# Designing an antibody Fv against the ribonuclease VapC

The site on the bacterial ribonuclease VapC posed a problem of mixed chemistry. Its helices and loops placed greasy leucines and tryptophans beside histidines, acids and arginines, so a binder had to cover nonpolar surface without leaving polar groups unpartnered.

Target sequence: MILVDTSVWVEHLRHGLTRLDTLLQEGEVLIHPWVIGELACGQLRNRRDVLELLQGLPAAVVASDAEVLLLIERNQLMGRGIGYVDAHLLASARLSHCRLWSLDRRLAALAQEQGLADSAHPFQSGQPVDREADQE

Starting Fv: VH: QVQLQESGPGLVKPSQTLSLTCTVSGYSIDDGHNWNWIRQHPGKGLEWIGYIEVDGYTYYNPSLKSRVTISRDTSKNQFSLKLSSVTAADTAVYYCARLDEYVSYWGQGTLVTVSS VL: DVVMTQSPLSLPVTLGQPASISCRSSQSVKSLFLGDRLEWFQQRPGQSPRLLIYGASDRASGVPDRFSGSGSGTDFTLKISRVEAEDVGVYYCYQSGQPPLTFGQGTKLEIK

Predicted structure:
């Protein structure tokens, strides 16, 4: 199971991502309510249908504010260039025992530091490593 | 504003590796979209070779998969095609392209001839 | 593989008359979140291809309104309401719904 961040959804909805299509077809995608909220604040093609489909996906465990604040302190997330939604996604990925996929370099780096990155090969210092997709 | 330009040898000997580079200006390949290689055999239609997604995942035409590698160099804003073990059947015009919605950007195309 | 079949492959048209090109896919090209992943490209003689229609029916930037696309699922149509001299070329349908991404055979449009 993979929790998919807003940045990945934006790329997919605008340009298409074969990797996300494959994960969706395999039932491997978790949605977060705050990701739905962020997408709803944007311009969505086929808005009603897209929002209904997102709400129909399996949801990640939502962390409490206290749990997120504890995560921030214990993992020293302050000053790392991420927002509160990003910290919620890290907490939810931990609670859901899943990986986190984000195109935001700072969030992706933090996910990798915490063993949450969804990759056959780790990202090099803020840059993805090119790789052939194994699923067809 | 966005421009794609193919570069590489126009003549390649059989059994060697065809190597092409697409230089992108007006957009960072690290910022989004899918980056394609497409070819067109003489007097024939278009054939998709493969593409690379924004975070480095590659997808290839199964008919070419054992021979093709697409890669990128984000520091030079370039992405590249390597096609190994070429034959005369690989003679074609090769295009790099961004084929996302709203507008497409194509290079001018480069003819690669595979001949002894 | 999704096979894209165009009809006709050769289309002679009198200047000012309508033209219609059919594209049929062997499987649905519909993506769950993205709708129909069907595009139409135009390739004028000696030029690179140009996007005309995306999402089966949406006109790309700078494309004249005499071009229109329709269809859903597996059956798609490109229409030109009045053919102009500059419309000479080869037209391709293209699907990006399932890898490998595939083109139709092309339809050569000519002024008779």
């Amino acid at each position: 199971m993979i929790l998919v961040d807003t940045s990945v959804w934006v790329e997919h909805l605008r340009h298409g991502l074969t990797r996300l299509d494959t994960l969706l077809q395999e039932g491997e995608v978790l949605i977060h309510p705050w990701v739905i909220g962020e997408l709803a604040c944007g311009q969505l093609r086929n808005r009603r249908d897209v929002l209904e489909l997102l709400q129909g996906l399996p949801a990640a465990v939502v962390a409490s504010d206290a749990e997120v604040l504890l995560l921030i302190e214990r993992n020293q997330l302050m000053g790392r260039g991420i927002g509160y939604v990003d910290a919620h996604l890290l907490a939810s990925a931990r609670l859901s025992h899943c990986r986190l996929w984000s195109l935001d370099r700072r969030l992706a780096a933090l996910a990798q530091e915490q063993g949450l990155a969804d990759s056959a090969h780790p990202f090099q210092s803020g840059q993805p490593v090119d790789r052939e997709a194994d699923q067809e | 504003q966005v421009q794609l330009q193919e570069s590489g040898p126009g003549l390649v000997k059989p059994s060697q590796t065809l190597s092409l580079t697409c230089t992108v200006s007006g957009y960072s390949i690290d910022d989004g979209h899918n980056w394609n290689w497409i070819r067109q055999h003489p007097g024939k239609g278009l054939e998709w070779i493969g593409y690379i997604e924004v975070d480095g995942y590659t997808y290839y035409n199964p008919s070419l998969k054992s021979r093709v590698t697409i890669s990128r160099d984000t520091s030079k804003n370039q992405f590249s095609l390597k096609l190994s073990s070429v034959t005369a059947a690989d003679t074609a015009v090769y295009y790099c392209a961004r084929l996302d919605e709203y507008v497409s950007y194509w290079g001018q195309g480069t003819l690669v001839t595979v001949s002894s | 593989d999704v096979v894209m079949t165009q009809s006709p492959l050769s289309l002679p048209v009198t200047l000012g008359q309508p033209a219609s090109i059919s594209c049929r896919s062997s499987q649905s090209v519909k993506s769950l979140f993205l709708g129909d992943r069907l595009e139409w490209f135009q390739q004028r003689p000696g030029q690179s291809p140009r996007l005309l229609i995306y999402g089966a029916s949406d006109r790309a930037s700078g494309v004249p309104d005499r071009f229109s696309g329709s269809g859903s699922g597996t059956d798609f149509t490109l229409k030109i309401s009045r053919v102009e001299a500059e419309d000479v070329g080869v037209y391709y349908c293209y699907q990006s719904g399932q890898p490998p991404l595939t083109f139709g055979q092309g339809t050569k449009l000519e002024i008779k």

All structures and binding changes here were computed, and none was measured. Numbering runs sequentially along each chain. H: and L: mark the antibody's heavy and light chains, and unprefixed residues belong to VapC. Each design was made from the best one so far, the parent sequence, and compared with it.

1. The first design carried H:H33G. The predicted outcome was no real change in affinity. In CDR-H1, H:His33 had rested against His15 and hydrogen-bonded to it, while its backbone bonded to Glu11. Glycine kept only the backbone bond. The binder shifted, H:Asp100 picked up a hydrogen bond to His15, and L:Arg37 lost one to that residue's backbone. The exchanges may have balanced, and the parent stayed.

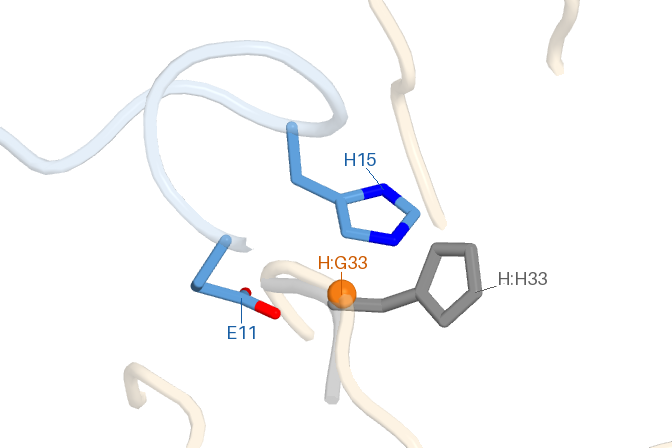
H:H33G beside Glu11 and His15, with the old side chain gray, the new one orange and target residues blue. Only one of the repeated predictions is pictured each time, with dashes for its possible hydrogen bonds; some don't hold up in repeat predictions, and the text doesn't count them.

2. H:Y102E was a probable improvement in predicted binding. Neither tyrosine nor glutamate made a steady target contact at this CDR-H3 position, so the contacts did not explain the gain. This design became the parent sequence.

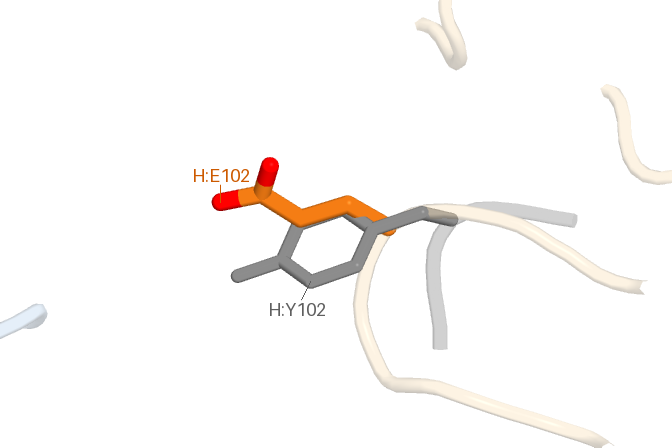
H:Y102E, with no target residue close enough to be drawn.

3. Given H:H33G and H:D100S, the design was expected to roughly equal the parent in binding. Glycine again gave up contact with His15 and kept the backbone bond to Glu11. In CDR-H3, serine hydrogen-bonded to His15, which H:Asp100 had only grazed. A small polar group apparently served His15 about as well as the lost ring. Neither substitution was kept.

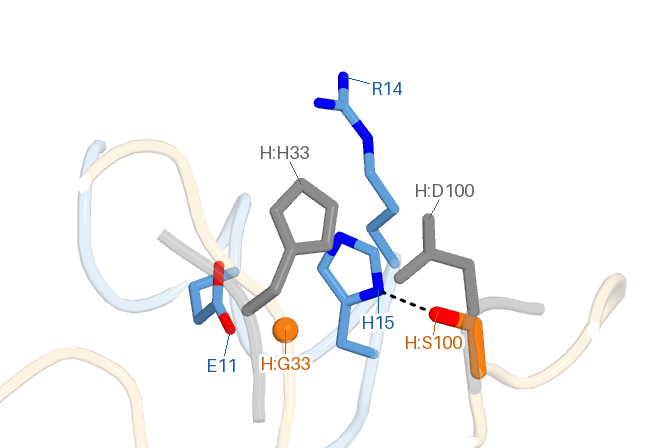
H:H33G and H:D100S with Glu11, Arg14 and His15.

4. Introducing H:E53R, H:Y57W, H:T58V and L:F33H was predicted to lower binding sharply. In the parent, H:Glu53 met Leu17 and Thr18, H:Tyr57 lay against Arg19, Ala120 and Arg131, and H:Thr58 had no steady partner. L:Phe33, in CDR-L1, nestled among Trp9, Leu24, Leu53, Leu54 and Leu57. The variant could not be placed reliably, so its contacts were unknown. A polar histidine plausibly suited that greasy patch badly, but the three CDR-H2 changes could also have contributed.

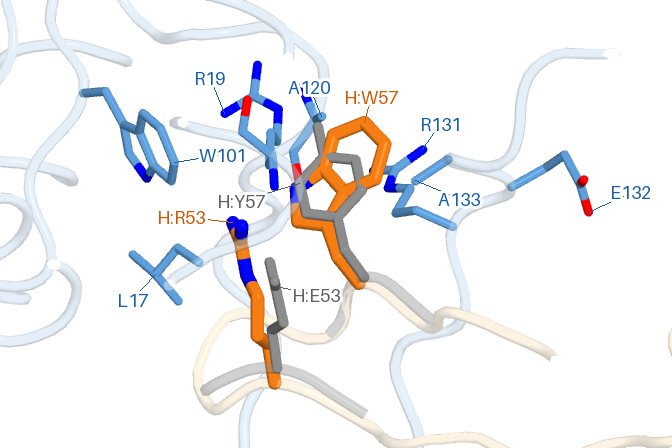
H:Y57W and H:E53R laid onto the earlier design's pose, near Leu17, Arg19, Trp101, Ala120 and Arg131.

5. Relative to the parent, H:Y59R with L:L32M made a poorer predicted binder. H:Tyr59 had covered Thr18 and Arg19 and bonded to the Arg19 backbone. Arginine found no steady contact, perhaps because one positive charge sat poorly near another. Methionine traded the leucine's contact with Leu53 for Leu24. As the binder moved, hydrogen bonds from H:Asn34 to Gly16 and from H:Tyr51 to Thr18 also disappeared.

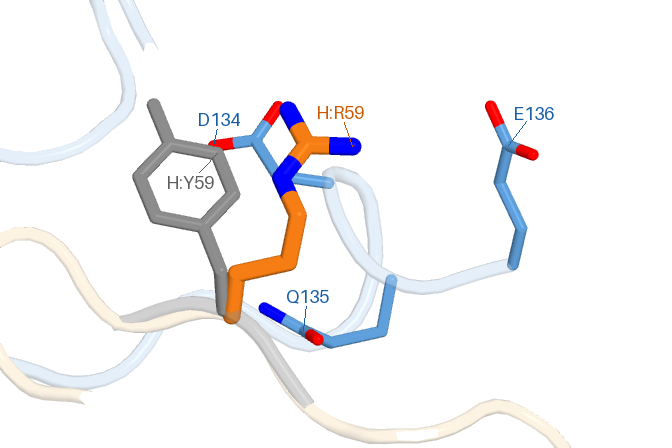
H:Y59R with Asp134, Gln135 and Glu136, the old binder laid onto the new pose.

6. This design combined H:Y51F, H:V54I, H:Y57F and L:L34I. The prediction was a loss of affinity. Without their hydroxyls, the rings still touched the target, but position 51 lost its hydrogen bond to Thr18 and position 57 lost those to Arg19 and the Ala120 backbone. H:Ile54 added Leu17 to its neighbors, whereas L:Ile34 kept His12 and let go of Leu13. The lost polar contacts may have outweighed the extra packing, though no substitution was isolated.

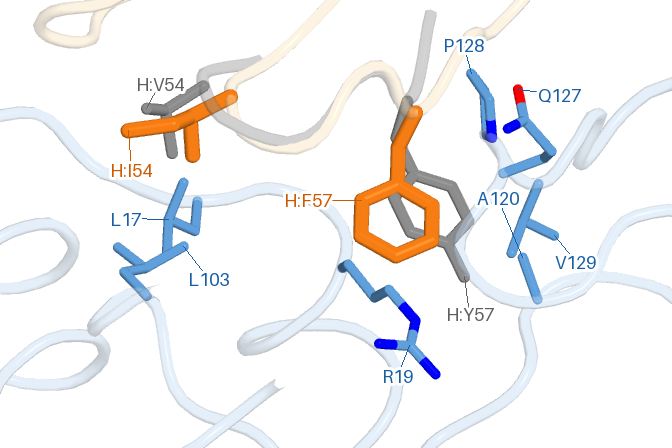
H:Y57F and H:V54I among Leu17, Arg19, Leu103, Ala120 and Val129.

7. H:E53D, H:G56F, H:D100G and L:F33D together were a severe impairment in modelled binding. The shorter H:Asp53 kept Leu17 but lost Thr18, H:Phe56 only brushed His121 and Pro122, and H:Gly100 had no steady contact. L:Asp33 bonded to His12, yet retained only Leu53 of the phenylalanine's nonpolar partners and approached the like charge of Asp21. Putting a carboxylate on that patch was a likely contributor.

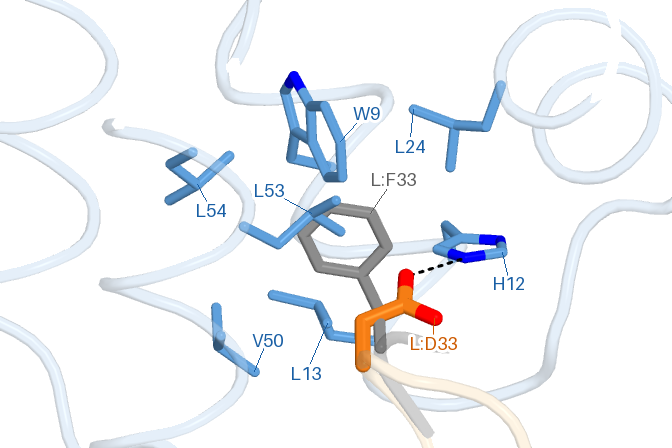
L:F33D amid Trp9, His12, Leu13, Leu24, Val50, Leu53 and Leu54.

8. Given H:D31W, H:Y51H, L:L34Y and L:G35N, the design was expected to fall short of the parent. Tryptophan lost the aspartate's faint contact with Glu11, histidine preserved the bond to Thr18, and asparagine merely skimmed Asn46. L:Tyr34 exchanged the leucine's packing against His12 for hydrogen bonds to the His12 and Leu13 backbones. The contacts offered no clear cause, but new hydrogen bonds were evidently no guarantee of a better prediction.

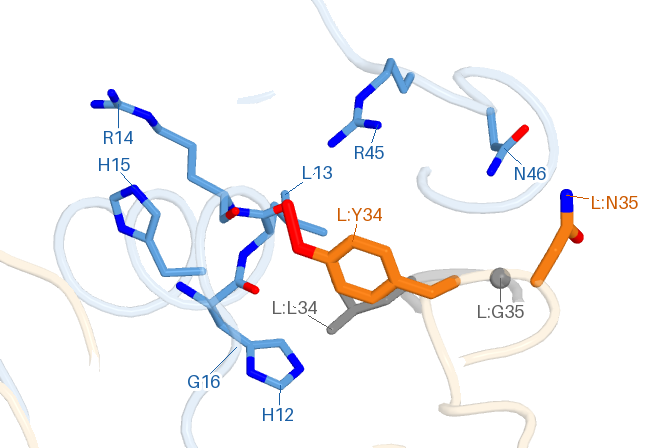
L:L34Y and L:G35N near His12, Leu13, His15, Arg45 and Asn46.

9. Introducing H:E53H alone was predicted to lower binding. Glutamate had lain along Leu17 and Thr18 and bonded to the Thr18 backbone. In an altered pose, histidine touched Leu17 and Leu103 and left Thr18. The ring probably fitted this spot less well than a slender, flexible side chain.

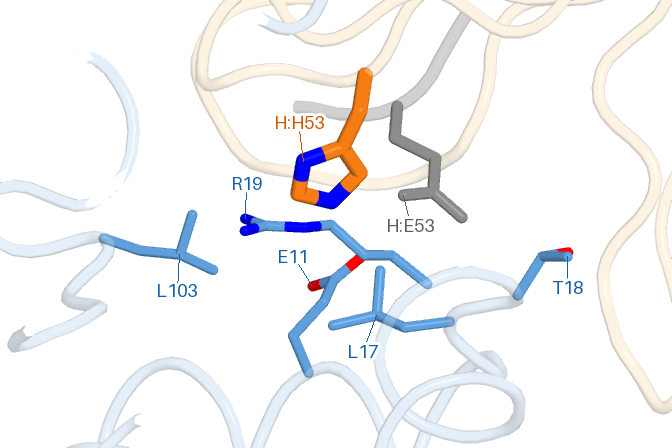
H:E53H with Glu11, Leu17, Thr18, Arg19 and Leu103.

10. Relative to the parent, L:G97F made a roughly equivalent predicted binder. Glycine in CDR-L3 had no steady partner, whereas phenylalanine lay against Asp21 and Gln25. The binder moved, and H:Tyr59 stopped packing against Arg19. Covering polar residues with a ring may have earned just enough to offset this, and the parent was retained.

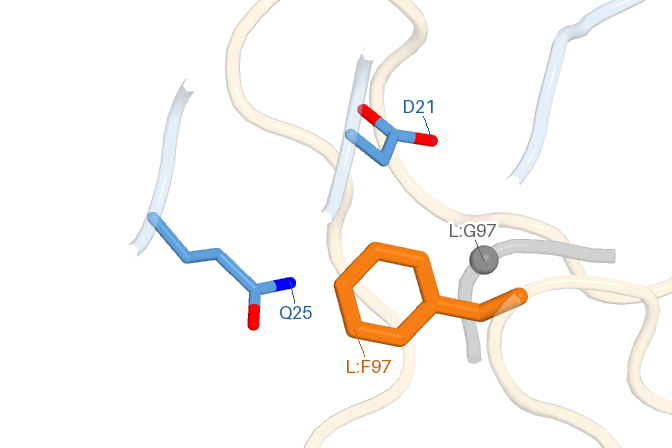
L:G97F beside Asp21 and Gln25.

11. This design carried H:D30T, H:H33G, H:E101L and L:G97F. The predicted outcome was a gain of affinity. H:Leu101 surrendered the glutamate's salt bridge with Arg45 and settled against Arg14, His15 and Gly16, while H:Asp100 also pressed closer to His15. H:Gly33 kept its backbone bond to Glu11, L:Phe97 again covered Asp21 and Gln25, and position 30 stayed out of contact. Since H:H33G and L:G97F had each been neutral alone, leucine was an attractive explanation, but the substitutions may have worked jointly. All four entered the parent sequence.

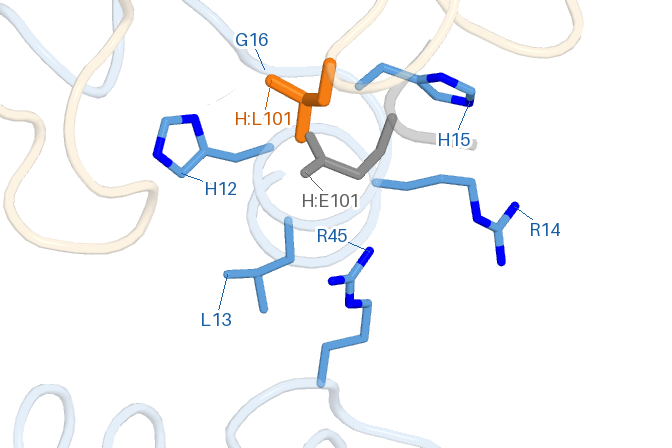
H:E101L with His12, Leu13, Arg14, His15, Gly16 and Arg45.

12. H:G56F with L:F33K was a large impairment in predicted binding. H:Phe56 reached Gln127, where glycine had made no steady contact. Lysine still touched Trp9, Leu24 and Leu53 but lost Val50, Leu54 and Leu57, and neighboring L:Leu32 slipped off Leu53. A thin, charged chain probably could not fill the aromatic ring's place, although the added bulk at H:56 may have shared the blame.

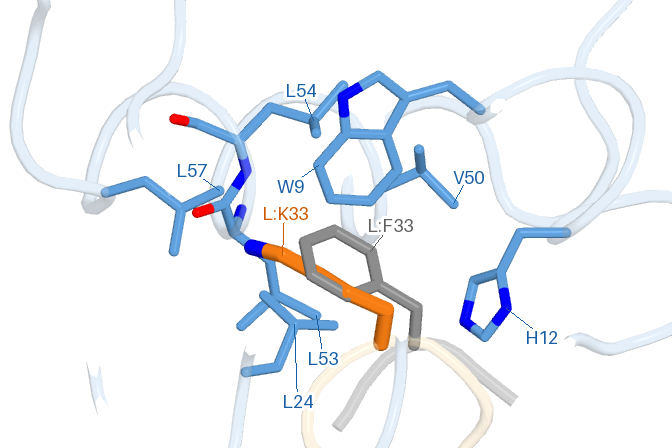
L:F33K amid Trp9, His12, Leu24, Val50, Leu53, Leu54 and Leu57.

13. Given H:G33D and H:D100V, the design was expected to bind less well than the parent. Aspartate lost the backbone bond to Glu11 and brought a negative charge close to it. Valine still touched His15 but could not reproduce the side-chain hydrogen bond of H:Asp100. Repulsion, the missing bonds or both could have accounted for the loss.

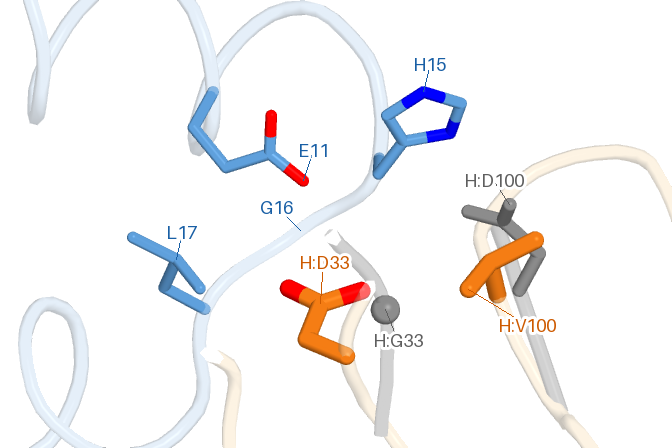
H:G33D and H:D100V near Glu11, His15, Gly16 and Leu17, the old binder laid onto the new pose.

14. Introducing H:E53Q and L:Q98R was predicted to raise binding. H:Gln53 preserved the glutamate's length without its charge, and its contact with Leu17 grew lighter. In CDR-L3, the longer arginine turned a glancing contact with Gln25 into a hydrogen bond. That bond may have helped, but the pose also changed and neither substitution was tried alone. Both were carried forward.

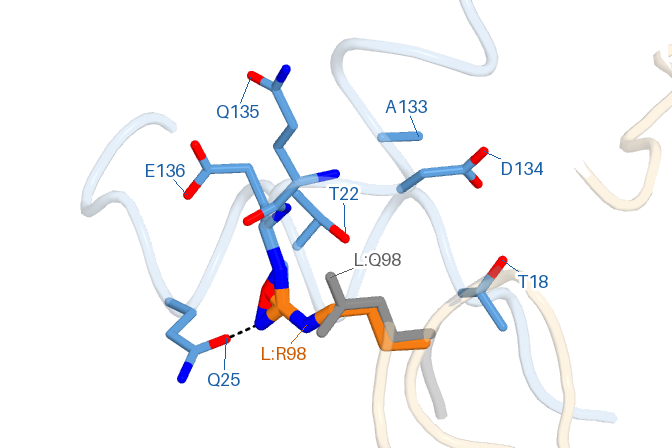
L:Q98R with Thr18, Thr22, Gln25, Asp134 and Glu136.

15. Relative to the parent, L:P99E made an equivalent binder in the model. Glutamate leaned on Thr18 as proline had. With a shift in pose, H:Asp55 gained a hydrogen bond to Trp101 and the L:Ser96 backbone gained one to Thr18, while H:Tyr51 lost its own to Thr18. These trades apparently cancelled, and proline stayed.

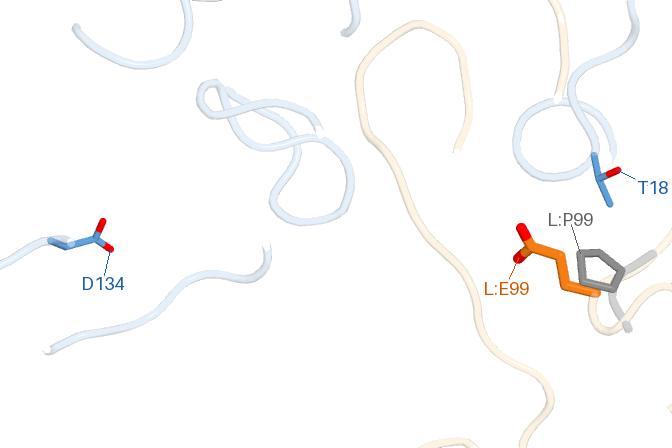
L:P99E beside Thr18 and Asp134.

The best design overall was design 14, whose predicted binding far exceeded that of the starting Fv. It carried H:D30T, H:H33G, H:E53Q, H:E101L, H:Y102E, L:G97F and L:Q98R. In its confidently modelled interface, H:Glu102 formed a salt bridge with Arg45, the former partner of H:Glu101.

Final Fv: VH: QVQLQESGPGLVKPSQTLSLTCTVSGYSITDGGNWNWIRQHPGKGLEWIGYIQVDGYTYYNPSLKSRVTISRDTSKNQFSLKLSSVTAADTAVYYCARLDLEVSYWGQGTLVTVSS VL: DVVMTQSPLSLPVTLGQPASISCRSSQSVKSLFLGDRLEWFQQRPGQSPRLLIYGASDRASGVPDRFSGSGSGTDFTLKISRVEAEDVGVYYCYQSFRPPLTFGQGTKLEIK

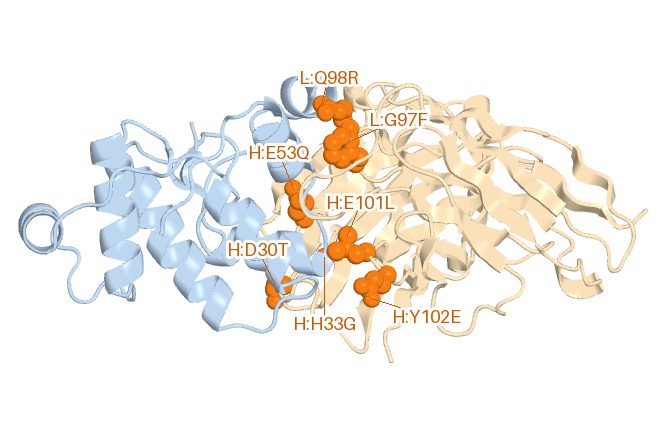
The final complex, with VapC pale blue, the Fv pale orange and side chains that differ from the start as orange spheres.

For this target, the predictions favored a nonpolar anchor surrounded by well-matched polar groups. The anchor was L:Phe33, flanked by L:Leu32 and L:Leu34, on the patch formed by Trp9, Leu13, Leu24, Val50, Leu53, Leu54 and Leu57. Every design with a polar or charged residue at L:33 fared far worse, though always alongside other substitutions.

Around His15, the favored arrangement was a small hydrogen-bonding side chain at H:100, leucine at H:101 and an acid at H:102 for Arg45, with glycine sufficient at H:33 for the backbone bond to Glu11. Near Leu17 and Thr18, it was glutamine or glutamate at H:53, with tyrosines retained at H:51, H:57 and H:59 and valine at H:54 against Leu103. Toward Asp21 and Gln25, it was phenylalanine at L:97 and a long hydrogen-bond donor at L:98, while L:99 tolerated either proline or glutamate.

The predictions argued directly against histidine at H:53. On the weaker evidence of combined substitutions, they also discouraged bulk at H:56, an acid at H:33 beside Glu11, arginine at H:59 and removal of the CDR-H2 tyrosine hydroxyls.